# Designing a nanobody against kynurenine formamidase

The target was kynurenine formamidase (BNA7) from Scheffersomyces stipitis.

Target sequence: MSEKIVFYGKEQLQRIRIFNYSESNDKTLIVLHGGGWRDPRNSYNDFEDMANYILEEKKATNINIIGIDYRLSPFIKHPVHLIDVLTAFRYILENYKTGQLSIVGHSVGATLLLEILNYVEIIQTGLEQLETSEPSIEELQTLFDFISKNLTFKTMYFLDGIYDVRALLEEYPSYDFFVKSAFVSTVAIEEASQLSWKQHNEAFKIAVDKYEILHSLEDELLSLNQPKLFAKYLQDRKIECSFRTGNWGEHEQVYRSQAVSEHVLQNM

Starting nanobody, numbered sequentially along the chain: EVQLVESGGGLVQPGGSLRLSCAASGFTFDEYFMTWVRQAPGKGLEWVAAIAQDGEKTDYVDSVKGRFTISRDNAKKSLYLQMNSLRAEDTAVYYCARWSSYREFTWFNYRGQGTLVTVSS

Modelled complex:
């Protein structure tokens, strides 16, 4: 596996890791870490064991693996994490032949995957709350135009995710300390949650062939309430999804599980 | 084995300045965001400031913006808080801490004993 680091922006965390790459590979797996929007100990290296399992132990061919890092709170706030992720995708798609894309998002990484499905309103509303001049309106429109034309996924894997922040805080009030560091205000939290969970008959902005919800029964931080809410949300939109559980370790161990890595490999 | 030792507190008049220091040991200092928190008499803990691993990004509670400056020296494993234009309401015990993750459950699992700052005429 490679230690290659490439920057999609000017700041240290605006980077990707290329675990491997060949332009002849017709599949690419993107891995997106969690860490409560704030924990610098979480990075694309969380998925080092998954990449090692796929590339070295199973010797899978024809698959690229690329990890995305993004800027962290409290120094930036929502929606800047999501803007970074989309900017990383534009960089990847402009500079690499990826073939068919799939993505794994863990914890807050899964939150970001859900936000991608309705990214325009989430980013526009969030930026209004920040009252910032960056990105400019023109830069943002260019990013949105690129993403709408070029980003599709074969499979989105949502691993031990957070999907409904309001429900999370109702179940676990003590988690407000990390949620509050990621958002400028309670109003911003409410609006981001509502925009992610809009009840519509409209298709999502991003085409996704398969939705895979994975949750470890041994996760000590998150009950099954979160993935059940998300599964119901998809069902209400008449979107088929897979919902799987297993004994895959604690919250920060699930992405190191060989069983999870095997499932990802076999379904991409 | 994690140790954080604060120093530099004392009695100061309104409008004065103090510089707090925190010596860290027992962990890889430059892998963590670091933070200052304070506890005023009869009140709960209040976050004051945070600084990224390389010192390039900082954030402050609104009440101290423009008056306080957080900094770090990774070679010396030290964290600092320069406090200027001090006010009576800045009177508190100041703690140095690691910026905790959601997985460590509490804000202050790894903090020092604190250093008292008293701002009084």
């Amino acid at each position: 596996m490679s230690e290659k680091i490439v920057f999609y922006g000017k700041e240290q965390l605006q980077r990707i890791r290329i675990f491997n790459y060949s332009e002849s590979n017709d599949k690419t797996l993107i891995v997106l870490h969690g860490g409560g929007w704030r924990d610098p100990r979480n990075s694309y290296n969380d998925f080092e064991d998954m990449a090692n399992y796929i590339l070295e132990e199973k010797k899978a061919t024809n698959i690229n693996i690329i990890g995305i890092d993004y800027r962290l709170s409290p120094f930036i706030k929502h929606p800047v994490h999501l803007i970074d992720v989309l900017t990383a995708f534009r960089y990847i798609l402009e500079n690499y032949k990826t073939g068919q894309l799939s993505i794994v998002g863990h914890s807050v990484g899964a939150t970001l995957l859900l936000e991608i499905l309705n990214y325009v309103e989430i980013i526009q509303t969030g930026l209004e709350q920040l009252e910032t001049s960056e990105p400019s309106i023109e830069e943002l429109q260019t990013l949105f135009d690129f993403i709408s034309k070029n980003l599709t996924f074969k499979t989105m894997y949502f691993l031990d995710g957070i999907y409904d922040v309001r429900a999370l805080l109702e179940e676990y009030p003590s988690y407000d300390f990390f949620v509050k560091s990621a958002f400028v205000s309670t109003v911003a939290i409410e609006e981001a949650s509502q925009l992610s969970w809009k009840q519509h008959n409209e298709a999502f902005k991003i085409a996704v062939d398969k939705y895979e919800i994975l949750h470890s029964l041994e996760d000590e931080l998150l009950s099954l309430n979160q993935p059940k809410l998300f599964a119901k949300y998809l069902q209400d939109r008449k979107i088929e999804c897979s919902f799987r559980t297993g004994n895959w370790g604690e919250h920060e161990q699930v992405y190191r599980s060989q069983a999870v890595s095997e499932h990802v490999l076999q379904n991409m | 084995e994690v140790q954080l030792v604060e120093s530099g507190g004392g009695l100061v008049q309104p409008g004065g300045s103090l510089r707090l220091s925190c010596a860290a040991s027992g962990f890889t200092f430059d892998e963590y965001f670091m933070t200052w928190v304070r506890q005023a008499p009869g009140k709960g803990l209040e976050w004051v400031a945070a600084i990224a691993q390389d010192g390039e990004k900082t954030d402050y509670v609104d009440s101290v913006k423009g008056r306080f400056t957080i900094s770090r020296d990774n070679a010396k494993k030290s964290l600092y808080l320069q406090m200027n234009s001090l006010r009576a309401e800045d009177t508190a015990v100041y703690y140095c801490a690691r910026w905790s993750s959601y997985r460590e459950f509490t804000w202050f699992n790894y903090r020092g004993q604190g250093t008292l700052v008293t701002v009084s005429s």

All structures and binding effects described here, however plausible, were computed rather than measured.

## CDR3 beside target residues 174 to 177

The first design made the mutation F105V in CDR3, the binder's third antigen-binding loop. Predicted binding stayed put. Binder F105 had only grazed target S174 and F177, and the smaller valine did the same, which suggested that the ring had contributed little. The starting design remained the running best.

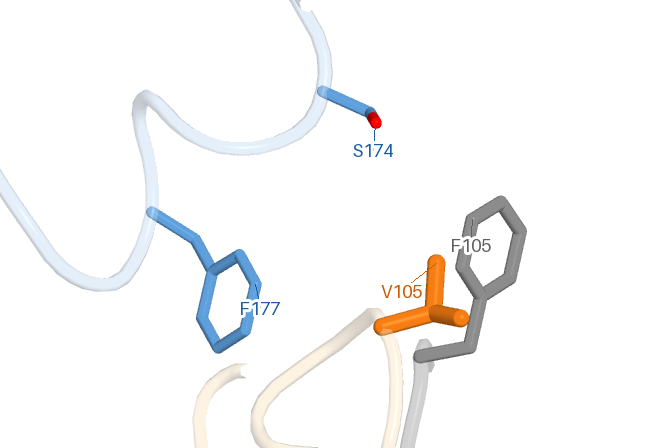
Binder mutation F105V near target S174 and F177, with the old side chain in gray, the new one in orange and the target's residues in blue. These views use one predicted model apiece and draw its polar contacts as dashes; some don't hold up in repeat predictions, and the text doesn't count them.

Per the model, binding after F105I, relative to the running best, moved neither up nor down. Isoleucine brushed target Y175 as well as S174 and F177, but settled against none of them. The mutation was not kept.

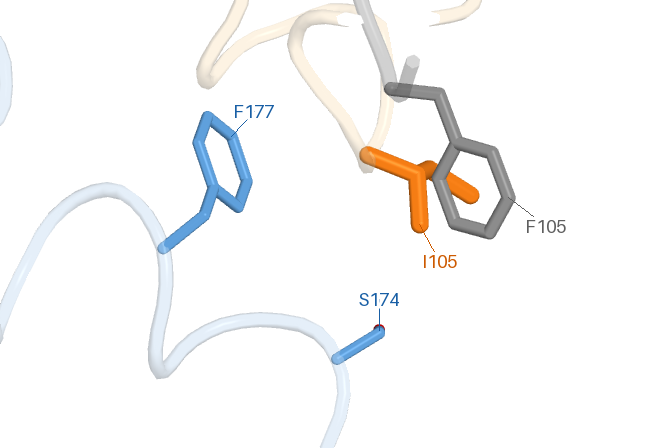
Binder mutation F105I near target S174 and F177.

Next came the F105L variant versus the running best: the variant was predicted to bind tighter. Leucine traded the glancing contacts of phenylalanine for packing against target Y175. Valine and isoleucine branch next to the backbone, whereas leucine branches one carbon farther out, which may have placed its tip better against the tyrosine ring. All these side chains are hydrophobic, so shape was the likely difference. F105L was carried forward.

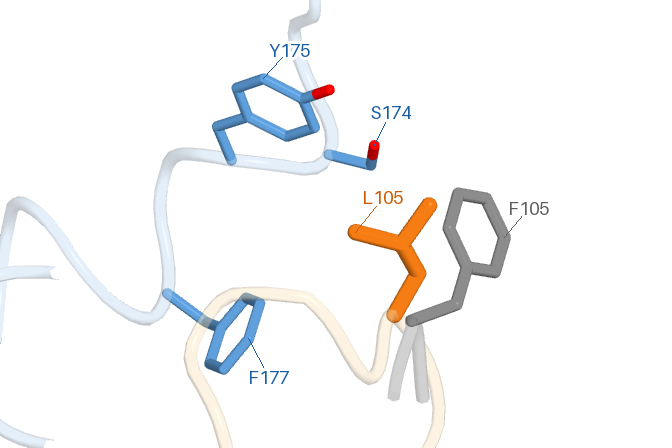
Binder mutation F105L with target S174, Y175 and F177.

## CDR3 and the pocket around target H251

A note on the pair S101H and Y102D: predicted binding stayed about the same. Binder S101 had hydrogen-bonded to target D39, while histidine made a backbone hydrogen bond with target R41. Binder Y102 had nestled among target G35, G36, F178, L221, H251 and E252, hydrogen-bonding to the last two, while the short, charged aspartate found no lasting partner.

New hydrogen bonds from binder W99 and S100 may have compensated, but the contacts did not really explain why leaving the pocket cost so little. Neither mutation was kept.

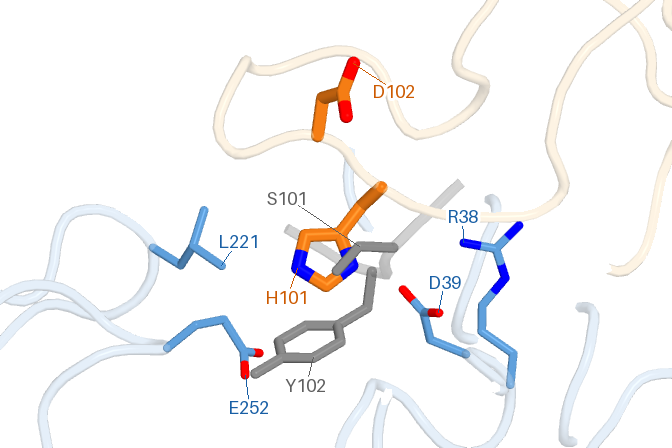
Binder mutations Y102D and S101H with target R38, D39, L221 and E252, the old binder overlaid on the new pose.

Per the model, binding after A50V, Y102W and N109D together moved upward from the running best. In CDR2, binder A50 had touched target F75, and valine reached P74 too. Tryptophan at binder position 102 gave up the tyrosine's hydrogen bonds and its contact with target E252, but kept the rest of the pocket and extended to target Y175. Binder N109 had lacked a steady partner, whereas aspartate formed a salt bridge with target R41.

Binder R103 also gained a salt bridge with target E220. Either added packing or charge pairing could have helped, and this design alone could not divide the credit. All three mutations were carried forward.

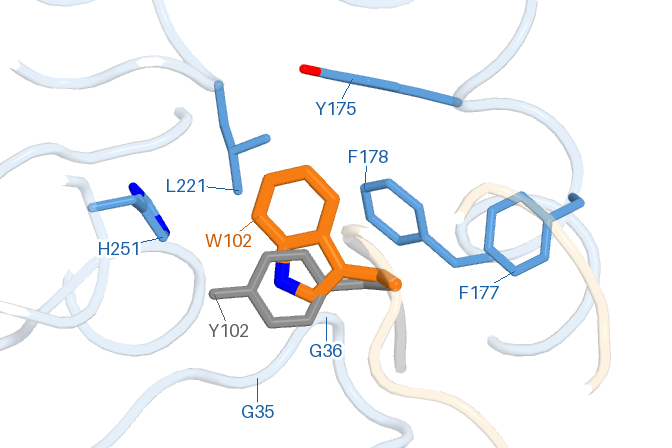
Binder mutation Y102W among target G35, G36, Y175, F177, F178, L221 and H251.

## CDR1 and CDR2 around target F75

So, the F33H variant versus the running best: the variant was predicted to bind far more weakly. Binder F33, in CDR1, had lain against target P40 and F75, and histidine retained only F75. The smaller, more polar ring probably covered this nonpolar patch poorly. Other contacts shifted too, with binder Y32 leaving target R41 and binder K57 losing its salt bridge to target E11. Phenylalanine stayed.

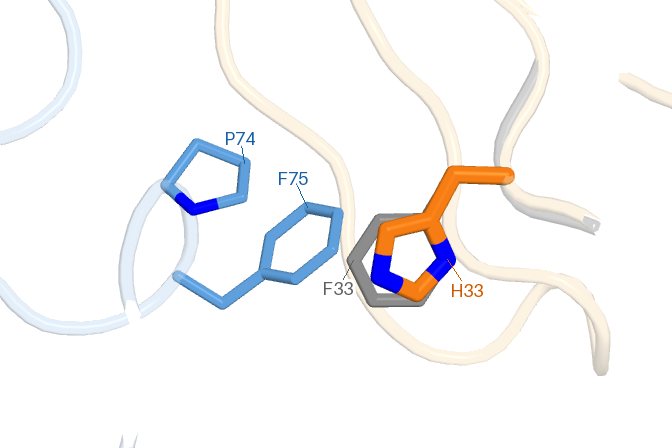
Binder mutation F33H with target P74 and F75, the old binder overlaid on the new pose.

A note on V50M: predicted binding went down sharply. Binder V50 had rested against target P74 and F75, but with methionine the complex could not be modelled reliably, leaving no new contacts to read. The longer side chain may have overfilled a space that accommodated alanine and valine. Valine was retained.

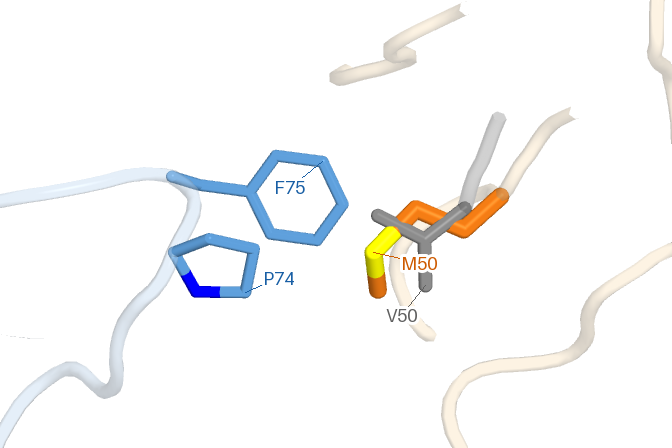
Binder mutation V50M with target P74 and F75.

Relative to the running best, modelled binding after K57E moved downward. Binder K57 had both leaned on target F75 and formed a salt bridge with target E11. Glutamate preserved the packing but lost the bridge, as expected when a positive charge facing an acid becomes negative. That loss was the likeliest cause, and lysine stayed.

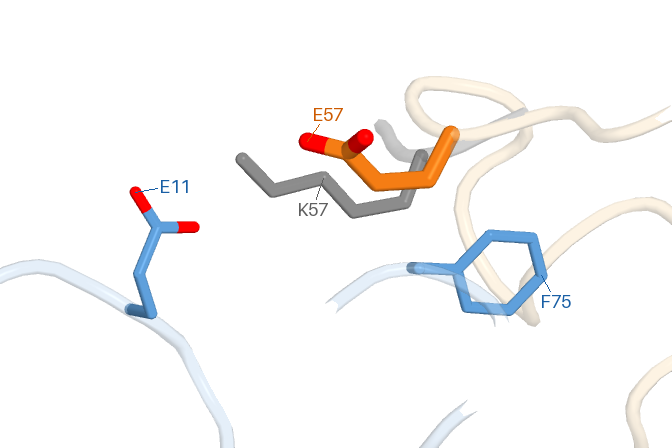
Binder mutation K57E with target E11 and F75.

Set against the running best, the F33Y variant was predicted to bind tighter. Like phenylalanine, tyrosine spanned target P40 and F75. Nearby, binder W99 gained packing against target P40, while binder S100 lost a hydrogen bond to target R38. Read alongside F33H, this suggested that the patch preferred a six-membered aromatic ring, although no direct contact explained the benefit of the hydroxyl. F33Y joined the running best.

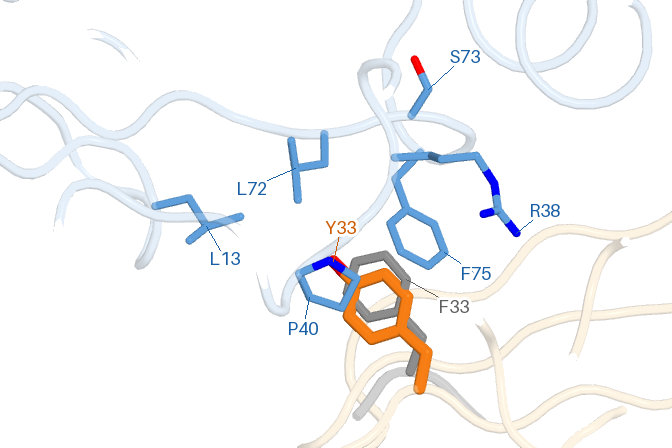
Binder mutation F33Y with target L13, R38, P40, L72, S73 and F75.

## CDR2 and CDR3 along target R38, P74 and F75

A note on K57I combined with S100G: predicted binding went down. Isoleucine kept the lysine's contact with target F75 but could not pair with target E11. Glycine, like serine before it, made a backbone hydrogen bond with target R38. The missing salt bridge echoed K57E and was a reasonable suspect, though the two mutations were not separated. This design was set aside.

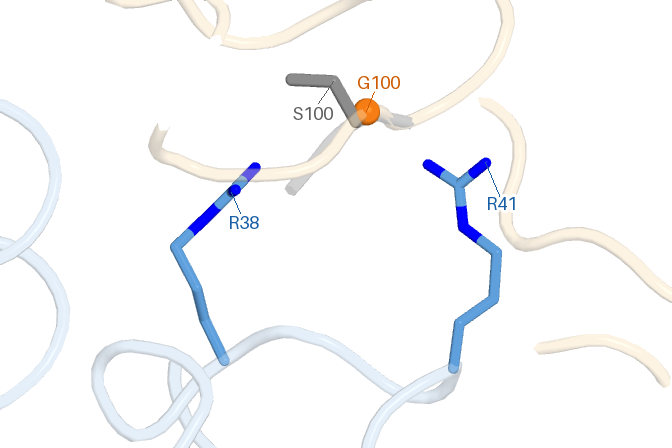
Binder mutation S100G with target R38 and R41.

Per the model, binding after D59M and S100K moved far below that of the running best. Binder D59 had sat against target P74 and F75, and binder S100 had made the backbone hydrogen bond with target R38. No trustworthy arrangement emerged for the variant. Lysine may have been repelled by the target's arginine, or methionine may have crowded its neighbors, but neither idea could be checked. Both mutations were dropped.

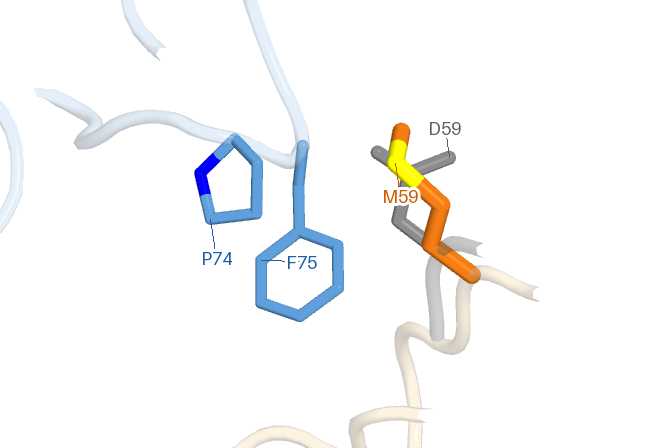
Binder mutation D59M with target P74 and F75.

Then came the variant with T58L and W99Q versus the running best: it was predicted to bind much more weakly. Binder T58 had only skimmed target F75, whereas binder W99 had packed against target R38, P40 and P74 and hydrogen-bonded to the R38 backbone. The model could not place the variant with any certainty. Losing the broad tryptophan ring seemed the likelier cause, though T58L could not be cleared. The running best was unchanged.

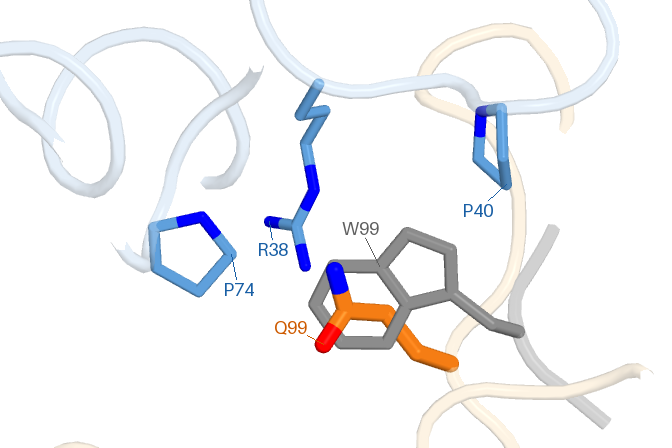
Binder mutation W99Q with target R38, P40 and P74.

A note on A52N combined with S100G: predicted binding went up. Asparagine lay against target F75 as alanine had, and glycine preserved the backbone hydrogen bond with target R38, so the contacts did not explain the gain. S100G had also appeared in a design with weaker predicted binding, and neither mutation was tried alone. They were carried forward as a pair.

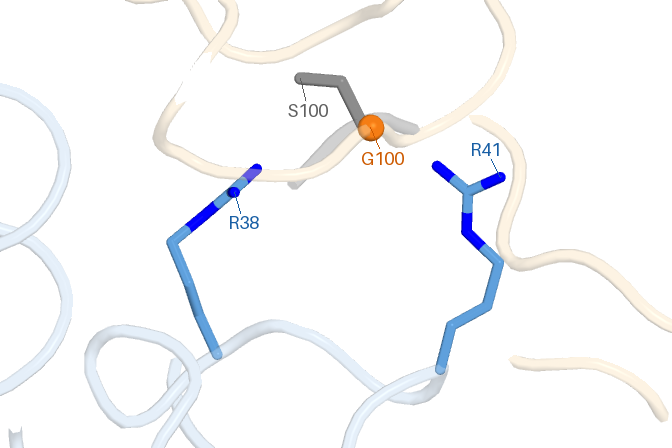
Binder mutation S100G beside target R38 and R41.

## CDR3 between target Y175 and E252

Per the model, binding after the reversion W102Y, relative to the running best, moved downward. Tyrosine recovered its hydrogen bonds to target H251 and E252 and added packing against R38, D39 and E252, but lost the tryptophan's packing against target Y175 and H251. This single mutation showed a predicted preference for tryptophan in this background, perhaps because its larger ring fitted the pocket better and the tyrosine's hydrogen bonds largely replaced bonds to water. Tryptophan stayed.

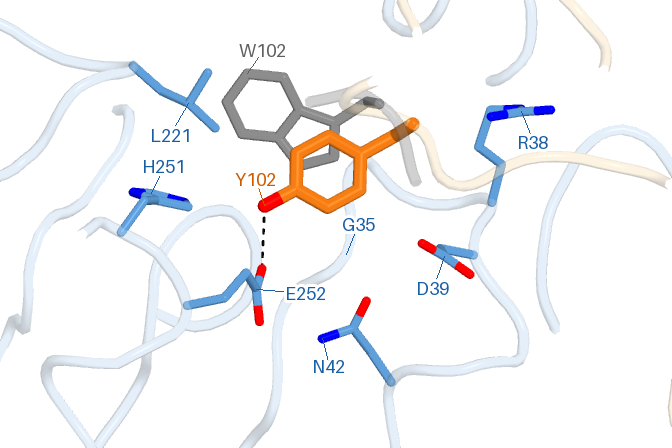
Binder mutation W102Y among target G35, R38, D39, N42, L221, H251 and E252.

## The whole interface

The best design overall carried F33Y, A50V, A52N, S100G, Y102W, F105L and N109D. Its predicted binding was far better than that of the start, and its interface was modelled with confidence.

Final sequence: EVQLVESGGGLVQPGGSLRLSCAASGFTFDEYYMTWVRQAPGKGLEWVAVINQDGEKTDYVDSVKGRFTISRDNAKKSLYLQMNSLRAEDTAVYYCARWGSWRELTWFDYRGQGTLVTVSS

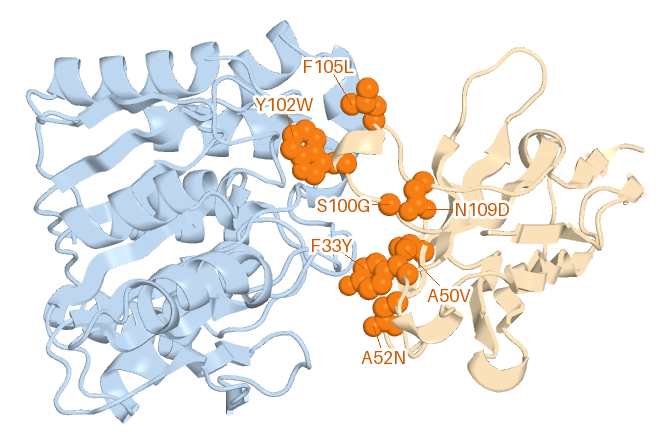
The final complex, with the target in pale blue, the binder in pale orange and side chains that differ from the start as orange spheres.

Around target P40, P74 and F75, the predictions favored close packing by tyrosine at binder position 33, a compact residue such as valine at 50 and, probably, tryptophan at 99. They also favored lysine at binder position 57, opposite target E11. Binder N52 and G100 were supported only as a pair, and D109 only within a group, its salt bridge not being among the final contacts.

On the pocket side, the predictions favored tryptophan at binder position 102 and leucine at 105, both reaching target Y175. Binder R103 paired with target E220 and E250, and binder W107 lay against target F177, although neither position was varied.

The changes to avoid, by these predictions, were histidine at binder position 33, methionine at 50 and loss of the positive charge at 57, along with the pairs D59M with S100K and T58L with W99Q.